A lysine on one of the target's helices stands out at this site: the starting binder meets its charge with an aspartate, lays nonpolar side chains against it and hydrogen-bonds to its backbone. The target is small ribosomal subunit protein bS16 from Saganbacteria, and the binder is a 76-residue minibinder that engages it with two helices.

Target sequence: MAPKIKLQRVGTKNQPKYRVVIQEEREKLGGKVIEILGVYHPLEEPTRFEIDKEKASAWIKKGAQPTEKVRILLGKAGVMSPIDLAALPKKKKKESGDAPATEAPKAEAPKAEAAPAAKEAA

Starting binder: DKMEELRRLLKMFIDMYWVFMDHVREYTEKMRDVYENPEDYSYEEMRELMENAYDELGEEFEILMNLMRRIMRVLQ

That lysine is target Lys69. All structures and binding effects here come from computation, not from experiment. Each design makes its replacements in the parent, meaning the best binder so far.

## Design 1: Position 22

Introduced into the starting binder, Asp22 to Asn is a large predicted setback for binding. In helix 1, the aspartate hydrogen-bonds to target Thr67 and the backbone of target Lys69. Asparagine is similar in size but uncharged, and swaps an acceptor oxygen for a donor group, which may spoil this arrangement. The variant cannot be placed reliably on the target, so its contacts are unknown. Asp22 stays.

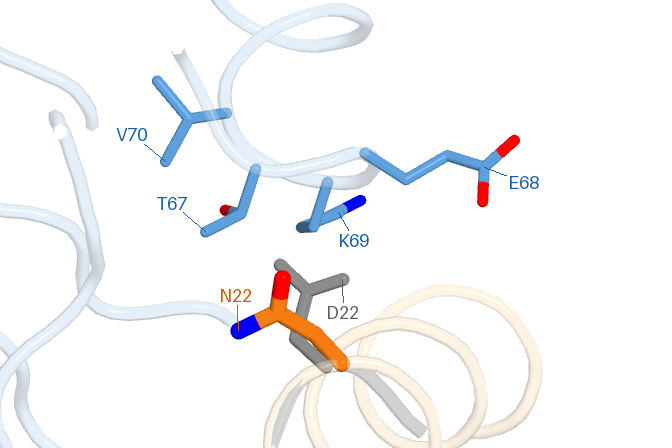
Asp22 to Asn, overlaid on the parent's pose, with the old side chain gray, the new one orange, and target Thr67, Glu68, Lys69 and Val70 blue. These views use one predicted model apiece and draw its polar contacts as dashes; the discussion ignores those that don't recur across predictions.

## Design 2: Position 23

The His23 to Phe variant's computed affinity improves over the parent's. This helix 1 position gives up a hydrogen bond to the backbone of target Leu7 but still rests against target Tyr18. Binder Glu60 also gains contacts with target Arg9 and Tyr18. A larger, less polar ring probably suits this patch, and the design becomes the parent.

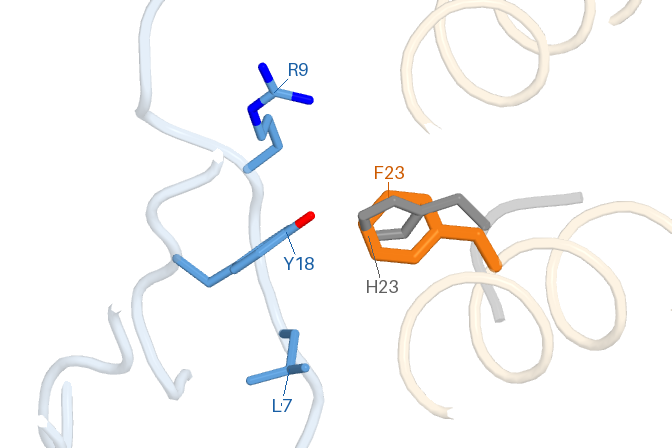
His23 to Phe beside target Leu7, Arg9 and Tyr18.

## Design 3: Position 15

Asp15 to Gln makes no appreciable difference to predicted complex formation. Helix 1 trades a salt bridge with target Lys69 for hydrogen bonds to target Thr47 and the backbone of target Pro42, while binder Lys11 loses its own bond to that threonine. Gains and losses may cancel, and the parent stands.

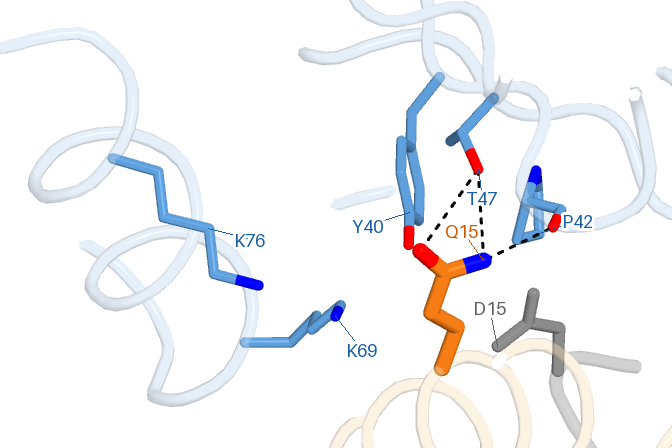
Asp15 to Gln near target Pro42, Thr47 and Lys69.

## Design 4: Position 29

In this binder, Glu29 to Tyr is a neutral change for predicted binding. The helix 1 glutamate forms a salt bridge with target Lys4, which tyrosine only grazes. That charge pair seems to contribute little, as is common for exposed ones. The replacement is not kept.

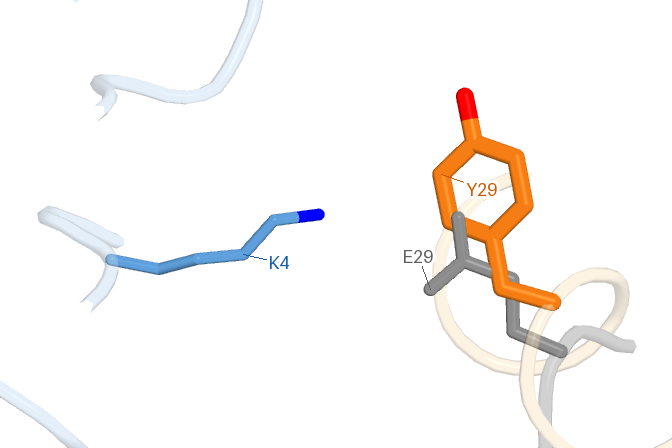
Glu29 to Tyr beside target Lys4.

## Design 5: Positions 30 and 59

With Lys30 to Leu and Glu59 to Asp together, modelled affinity rises above the parent's. In helix 1, the lysine hardly reaches the target, whereas leucine makes a nonpolar contact with target Leu29. In helix 2, the shorter acid keeps the salt bridge to target Arg9, lies against target Lys13 and hydrogen-bonds to the backbone of target Asn14.

The binder's loop also engages, with Asp40 bonding through its backbone to target Lys28 and Tyr41 settling against target Lys28 and Leu29. Neither replacement can be credited alone, and both pass into the new parent.

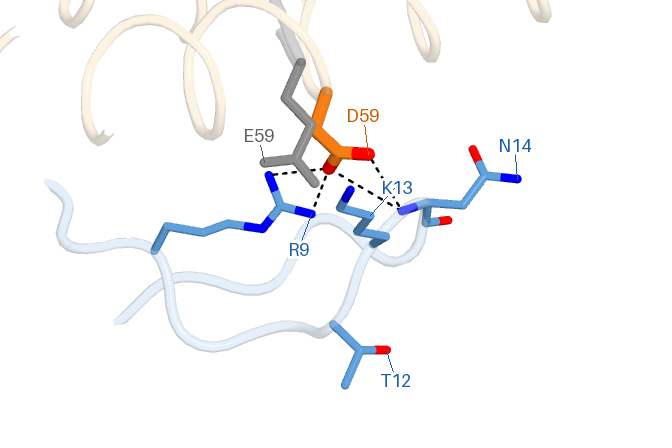
Glu59 to Asp among target Arg9, Thr12, Lys13 and Asn14.

## Design 6: Position 29

Placed in this parent, Glu29 to Pro is a severe setback for predicted binding. The glutamate only brushes target Lys4 here, and proline makes no lasting contact. Since tyrosine is tolerated, the likely cause lies in the backbone: proline lacks the amide hydrogen that a helix needs. Consistent with a disturbed helix 1, binder Trp18 loses contact with target Glu68. The design is dropped.

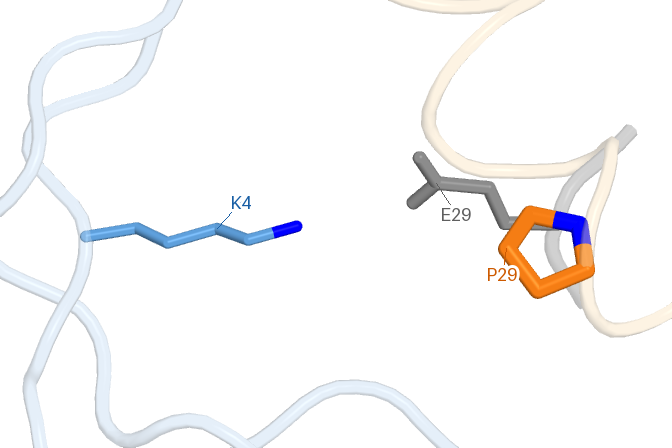
Glu29 to Pro near target Lys4.

## Design 7: Position 51

The Glu51 to Asp variant's computed affinity is on par with the parent's. Neither acid holds a contact with the target from this helix 2 position, so shortening the side chain probably changes little. Glu51 remains.

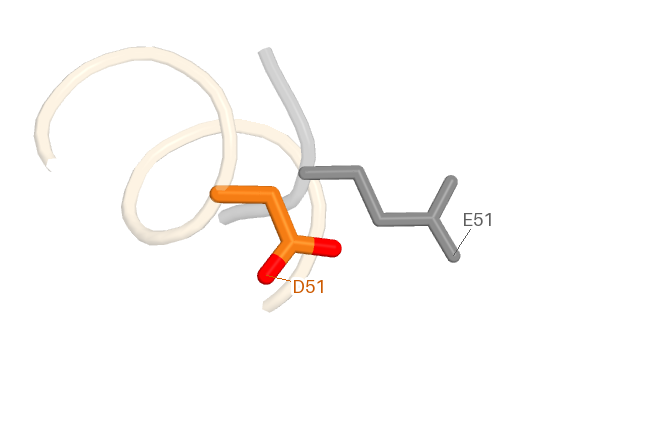
Glu51 to Asp, with no target residue close enough to draw.

## Design 8: Position 63

For Ile63 to Arg, the predicted consequence for complex formation is a large loss. The helix 2 isoleucine sits against target Asn14 and Pro16. Arginine still touches that proline and bonds to the backbone of target Lys13, but binder Asp59 loses its bond to the backbone of target Asn14. A long, charged side chain seems to fit here less well than a compact nonpolar one, and Ile63 stays.

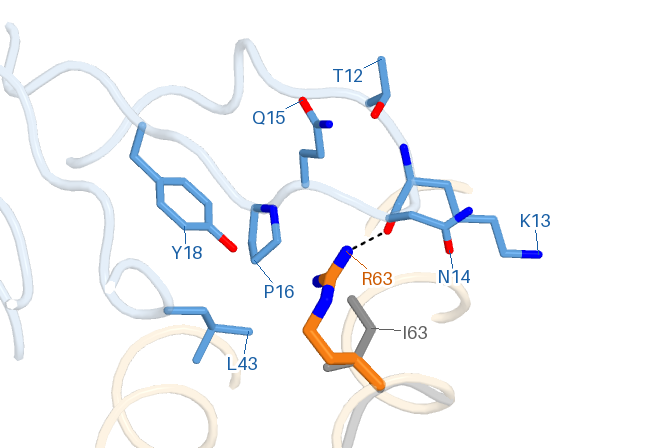
Ile63 to Arg near target Lys13, Asn14 and Pro16, with the parent overlaid on the new pose.

## Design 9: Position 12

Introduced into helix 1, Met12 to Lys is expected to be neutral for binding. Like methionine, lysine leans on target Leu43, and it adds contact with target Glu45 and a hydrogen bond to the backbone of target Glu44. Its hydrocarbon stem plausibly stands in for methionine. The parent is unchanged.

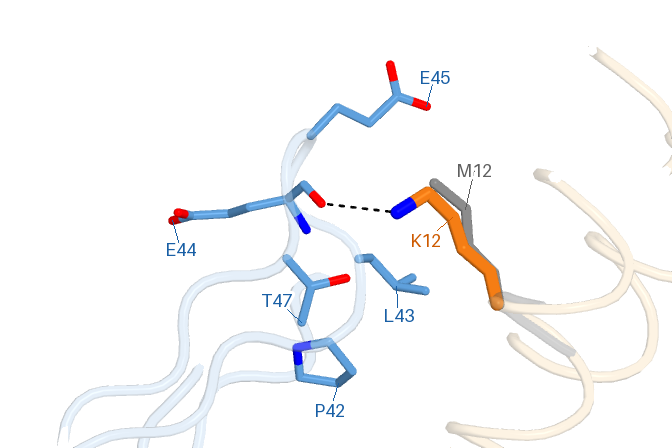
Met12 to Lys near target Leu43, Glu44 and Glu45, with the parent overlaid on the new pose.

## Design 10: Position 15

Modelled affinity for Asp15 to Gly is level with the parent's. Glycine removes the salt bridge to target Lys69, while binder Val19 gains contact with target Tyr40 and binder Glu62 pairs with target Lys13. Together with the glutamine result, this suggests that the original bridge is dispensable. With no gain, Asp15 is retained.

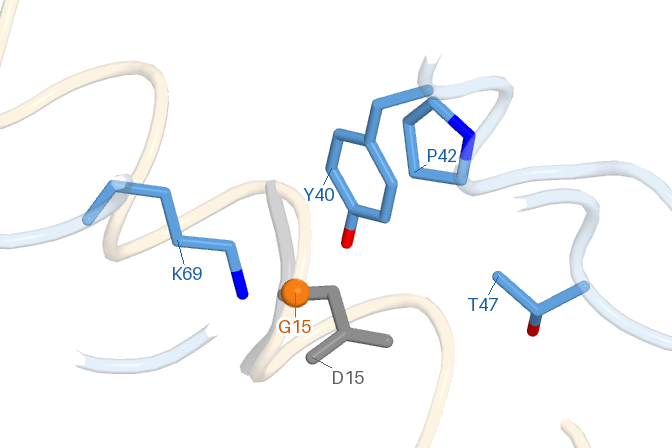
Asp15 to Gly near target Tyr40, Pro42, Thr47 and Lys69.

## Design 11: Position 56

Glu56 to Ile brings a gain in predicted complex formation. Both side chains only skim target Arg9 from helix 2, so the contacts do not explain the result. This design becomes the parent.

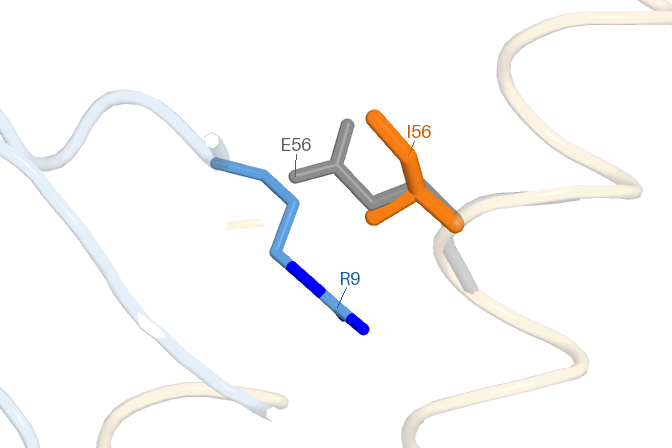
Glu56 to Ile beside target Arg9, with the parent overlaid on the new pose.

## Design 12: Position 68

In the new parent, Met68 to Leu is neutral for predicted binding. Neither helix 2 residue keeps in touch with the target. The binder shifts, and its Asp40 and Glu45 lose their links to target Lys28 at no evident cost. Met68 stays.

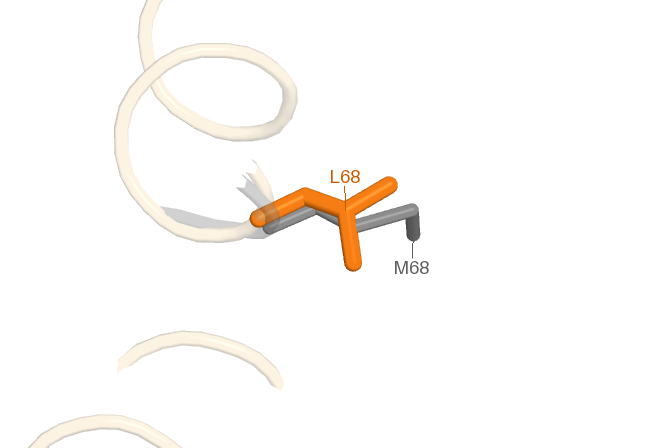
Met68 to Leu, with no target residue near enough to show.

## Design 13: Position 29

The Glu29 to Asp variant's computed affinity roughly matches the parent's. Glutamate pairs with target Lys4 in this parent, and the shorter aspartate loses that contact. Again the bridge appears optional, which supports a backbone explanation for proline's effect. The parent stands.

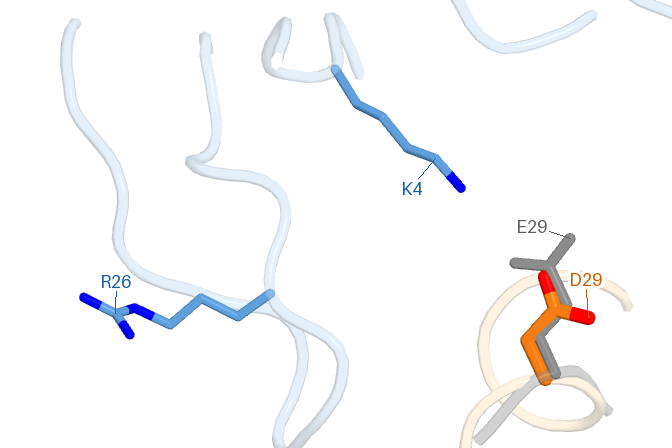
Glu29 to Asp near target Lys4 and Arg26.

## Design 14: Positions 12 and 32

Met12 to Lys combined with Arg32 to Gln leaves predicted complex formation about the same. The lysine keeps contact with target Leu43, bonds to the neighbouring target backbone and forms a salt bridge with target Glu45. Position 32, also in helix 1, stays clear of the target with either residue. The added polar contacts bring no apparent benefit, and neither replacement is kept.

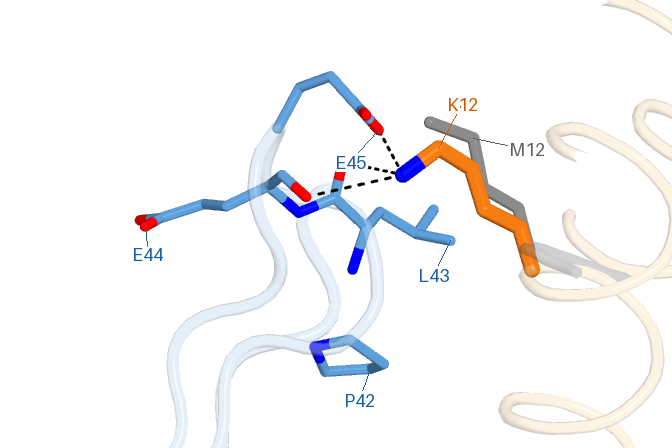
Met12 to Lys among target Pro42, Leu43, Glu44 and Glu45.

## Design 15: Position 11

Introduced into helix 1, Lys11 to Tyr is a predicted setback for binding. Lysine hydrogen-bonds to target Thr47, while tyrosine finds no stable partner. The binder moves, separating its Leu30 and Tyr41 from target Leu29 and its Glu60 from target Arg9. Both Asp15 variants lose the threonine bond harmlessly, so this wider shift is the likelier cause. Lys11 remains.

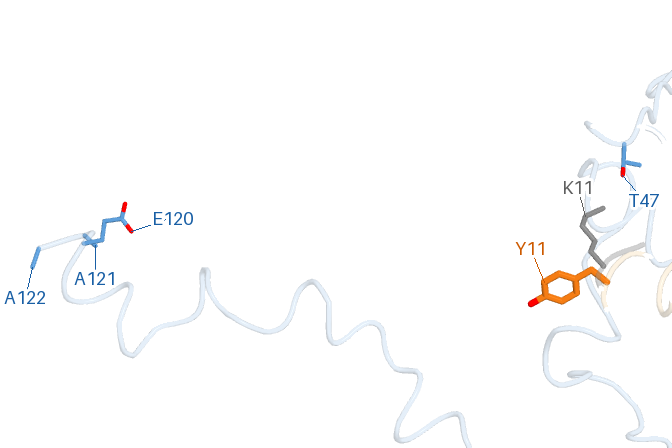
Lys11 to Tyr with target Thr47, Glu120, Ala121 and Ala122.

## Design 16: Positions 26 and 45

With Glu26 to Gln and Glu45 to Ser, modelled affinity declines relative to the parent. In helix 1, glutamine turns a salt bridge with target Lys6 into a hydrogen bond. In helix 2, serine gives up the glutamate's contacts with target Lys28 and Leu29, and binder Tyr41 also leaves that leucine. New salt bridges from binder Asp33 and Asp40 to target Arg26 apparently do not compensate. The loss cannot be assigned to either replacement, and both are dropped.

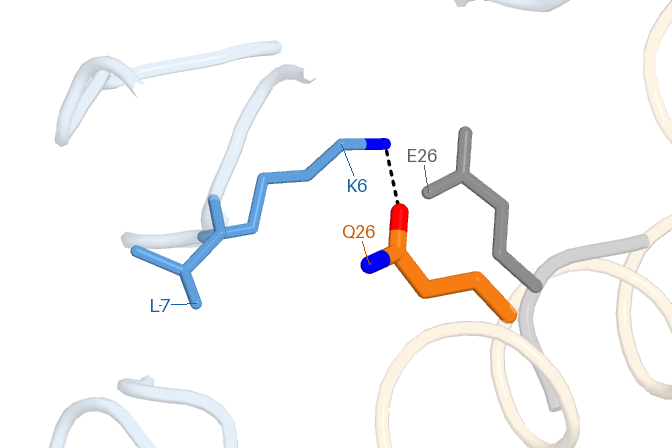
Glu26 to Gln beside target Lys6 and Leu7.

## Design 17: Position 45

For binder Glu45 to Gln, predicted complex formation is essentially unchanged. Glutamine loses the salt bridge to target Lys28 but, unlike serine, still reaches target Leu29. Charge therefore seems unnecessary here, though length may help. The parent is retained.

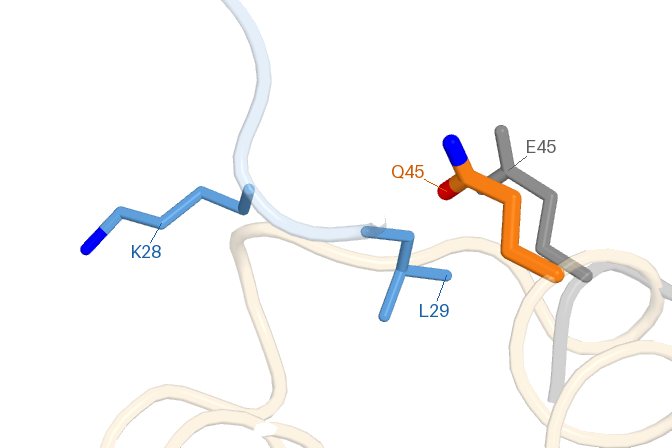
Glu45 to Gln beside target Lys28 and Leu29.

## Design 18: Position 23

In this binder, Phe23 to Tyr is a neutral change for expected binding. Phenylalanine nestles against target Leu7, Arg9 and Tyr18. Tyrosine keeps the last contact and hydrogen-bonds to the backbones of the other two. The shared six-membered ring probably matters most, with the new bonds perhaps only repaying the cost of taking the hydroxyl out of water. Phe23 stays.

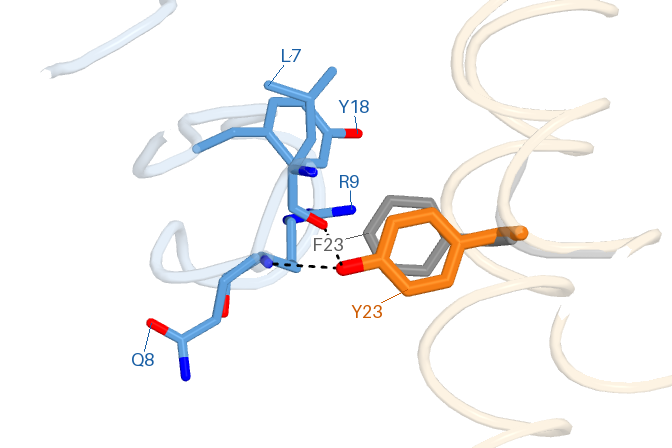
Phe23 to Tyr among target Leu7, Gln8, Arg9 and Tyr18.

## Design 19: Position 8

The Arg8 to Glu variant's computed affinity is comparable to the parent's. Early in helix 1, arginine lies against target Glu45, and the replacement brings two negative charges close together. Water may screen the repulsion at this end of the interface. The replacement is not carried forward.

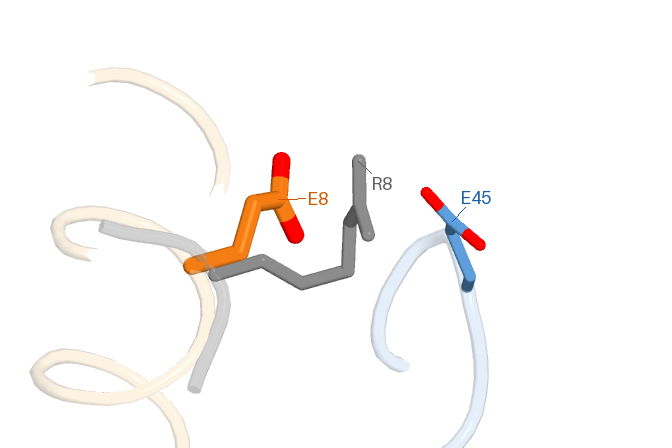
Arg8 to Glu beside target Glu45.

## The resulting binder

The best design overall is design 11, which carries His23 to Phe, Lys30 to Leu, Glu56 to Ile and Glu59 to Asp. It is predicted to bind far better than the start, and its interface is modelled with confidence.

Final binder: DKMEELRRLLKMFIDMYWVFMDFVREYTELMRDVYENPEDYSYEEMRELMENAYDILGDEFEILMNLMRRIMRVLQ

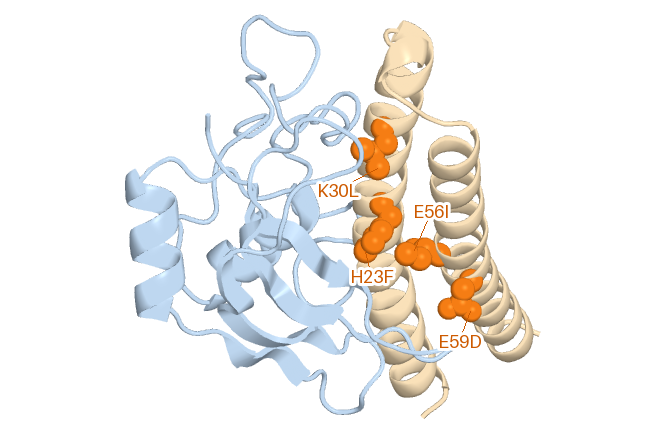
The final complex, with the target pale blue, the binder pale orange and the side chains that differ from the start as orange spheres.

## What this target wants

On binder helix 1, the predictions favor aspartate at 22, bonding to target Thr67 and the adjacent backbone, and phenylalanine or tyrosine at 23, against target Tyr18. Binder Met16, Trp18 and Val19 supply nonpolar contacts nearby, although no replacement tests them.

On helix 2, they favor compact, nonpolar isoleucine at 63 against target Pro16 and, for unclear reasons, isoleucine at 56. Binder Leu30 and Asp59 are favored as a pair, the first meeting target Leu29 and the second joining binder Glu60 at target Arg9.

Binder positions 8, 12, 15, 29 and 45 each accept a change of charge, so a modelled salt bridge is weak evidence that a residue matters. The predictions argue most strongly against asparagine at 22, proline within helix 1 at 29 and arginine at 63. They also disfavor tyrosine at 11, and glutamine at 26 combined with serine at 45.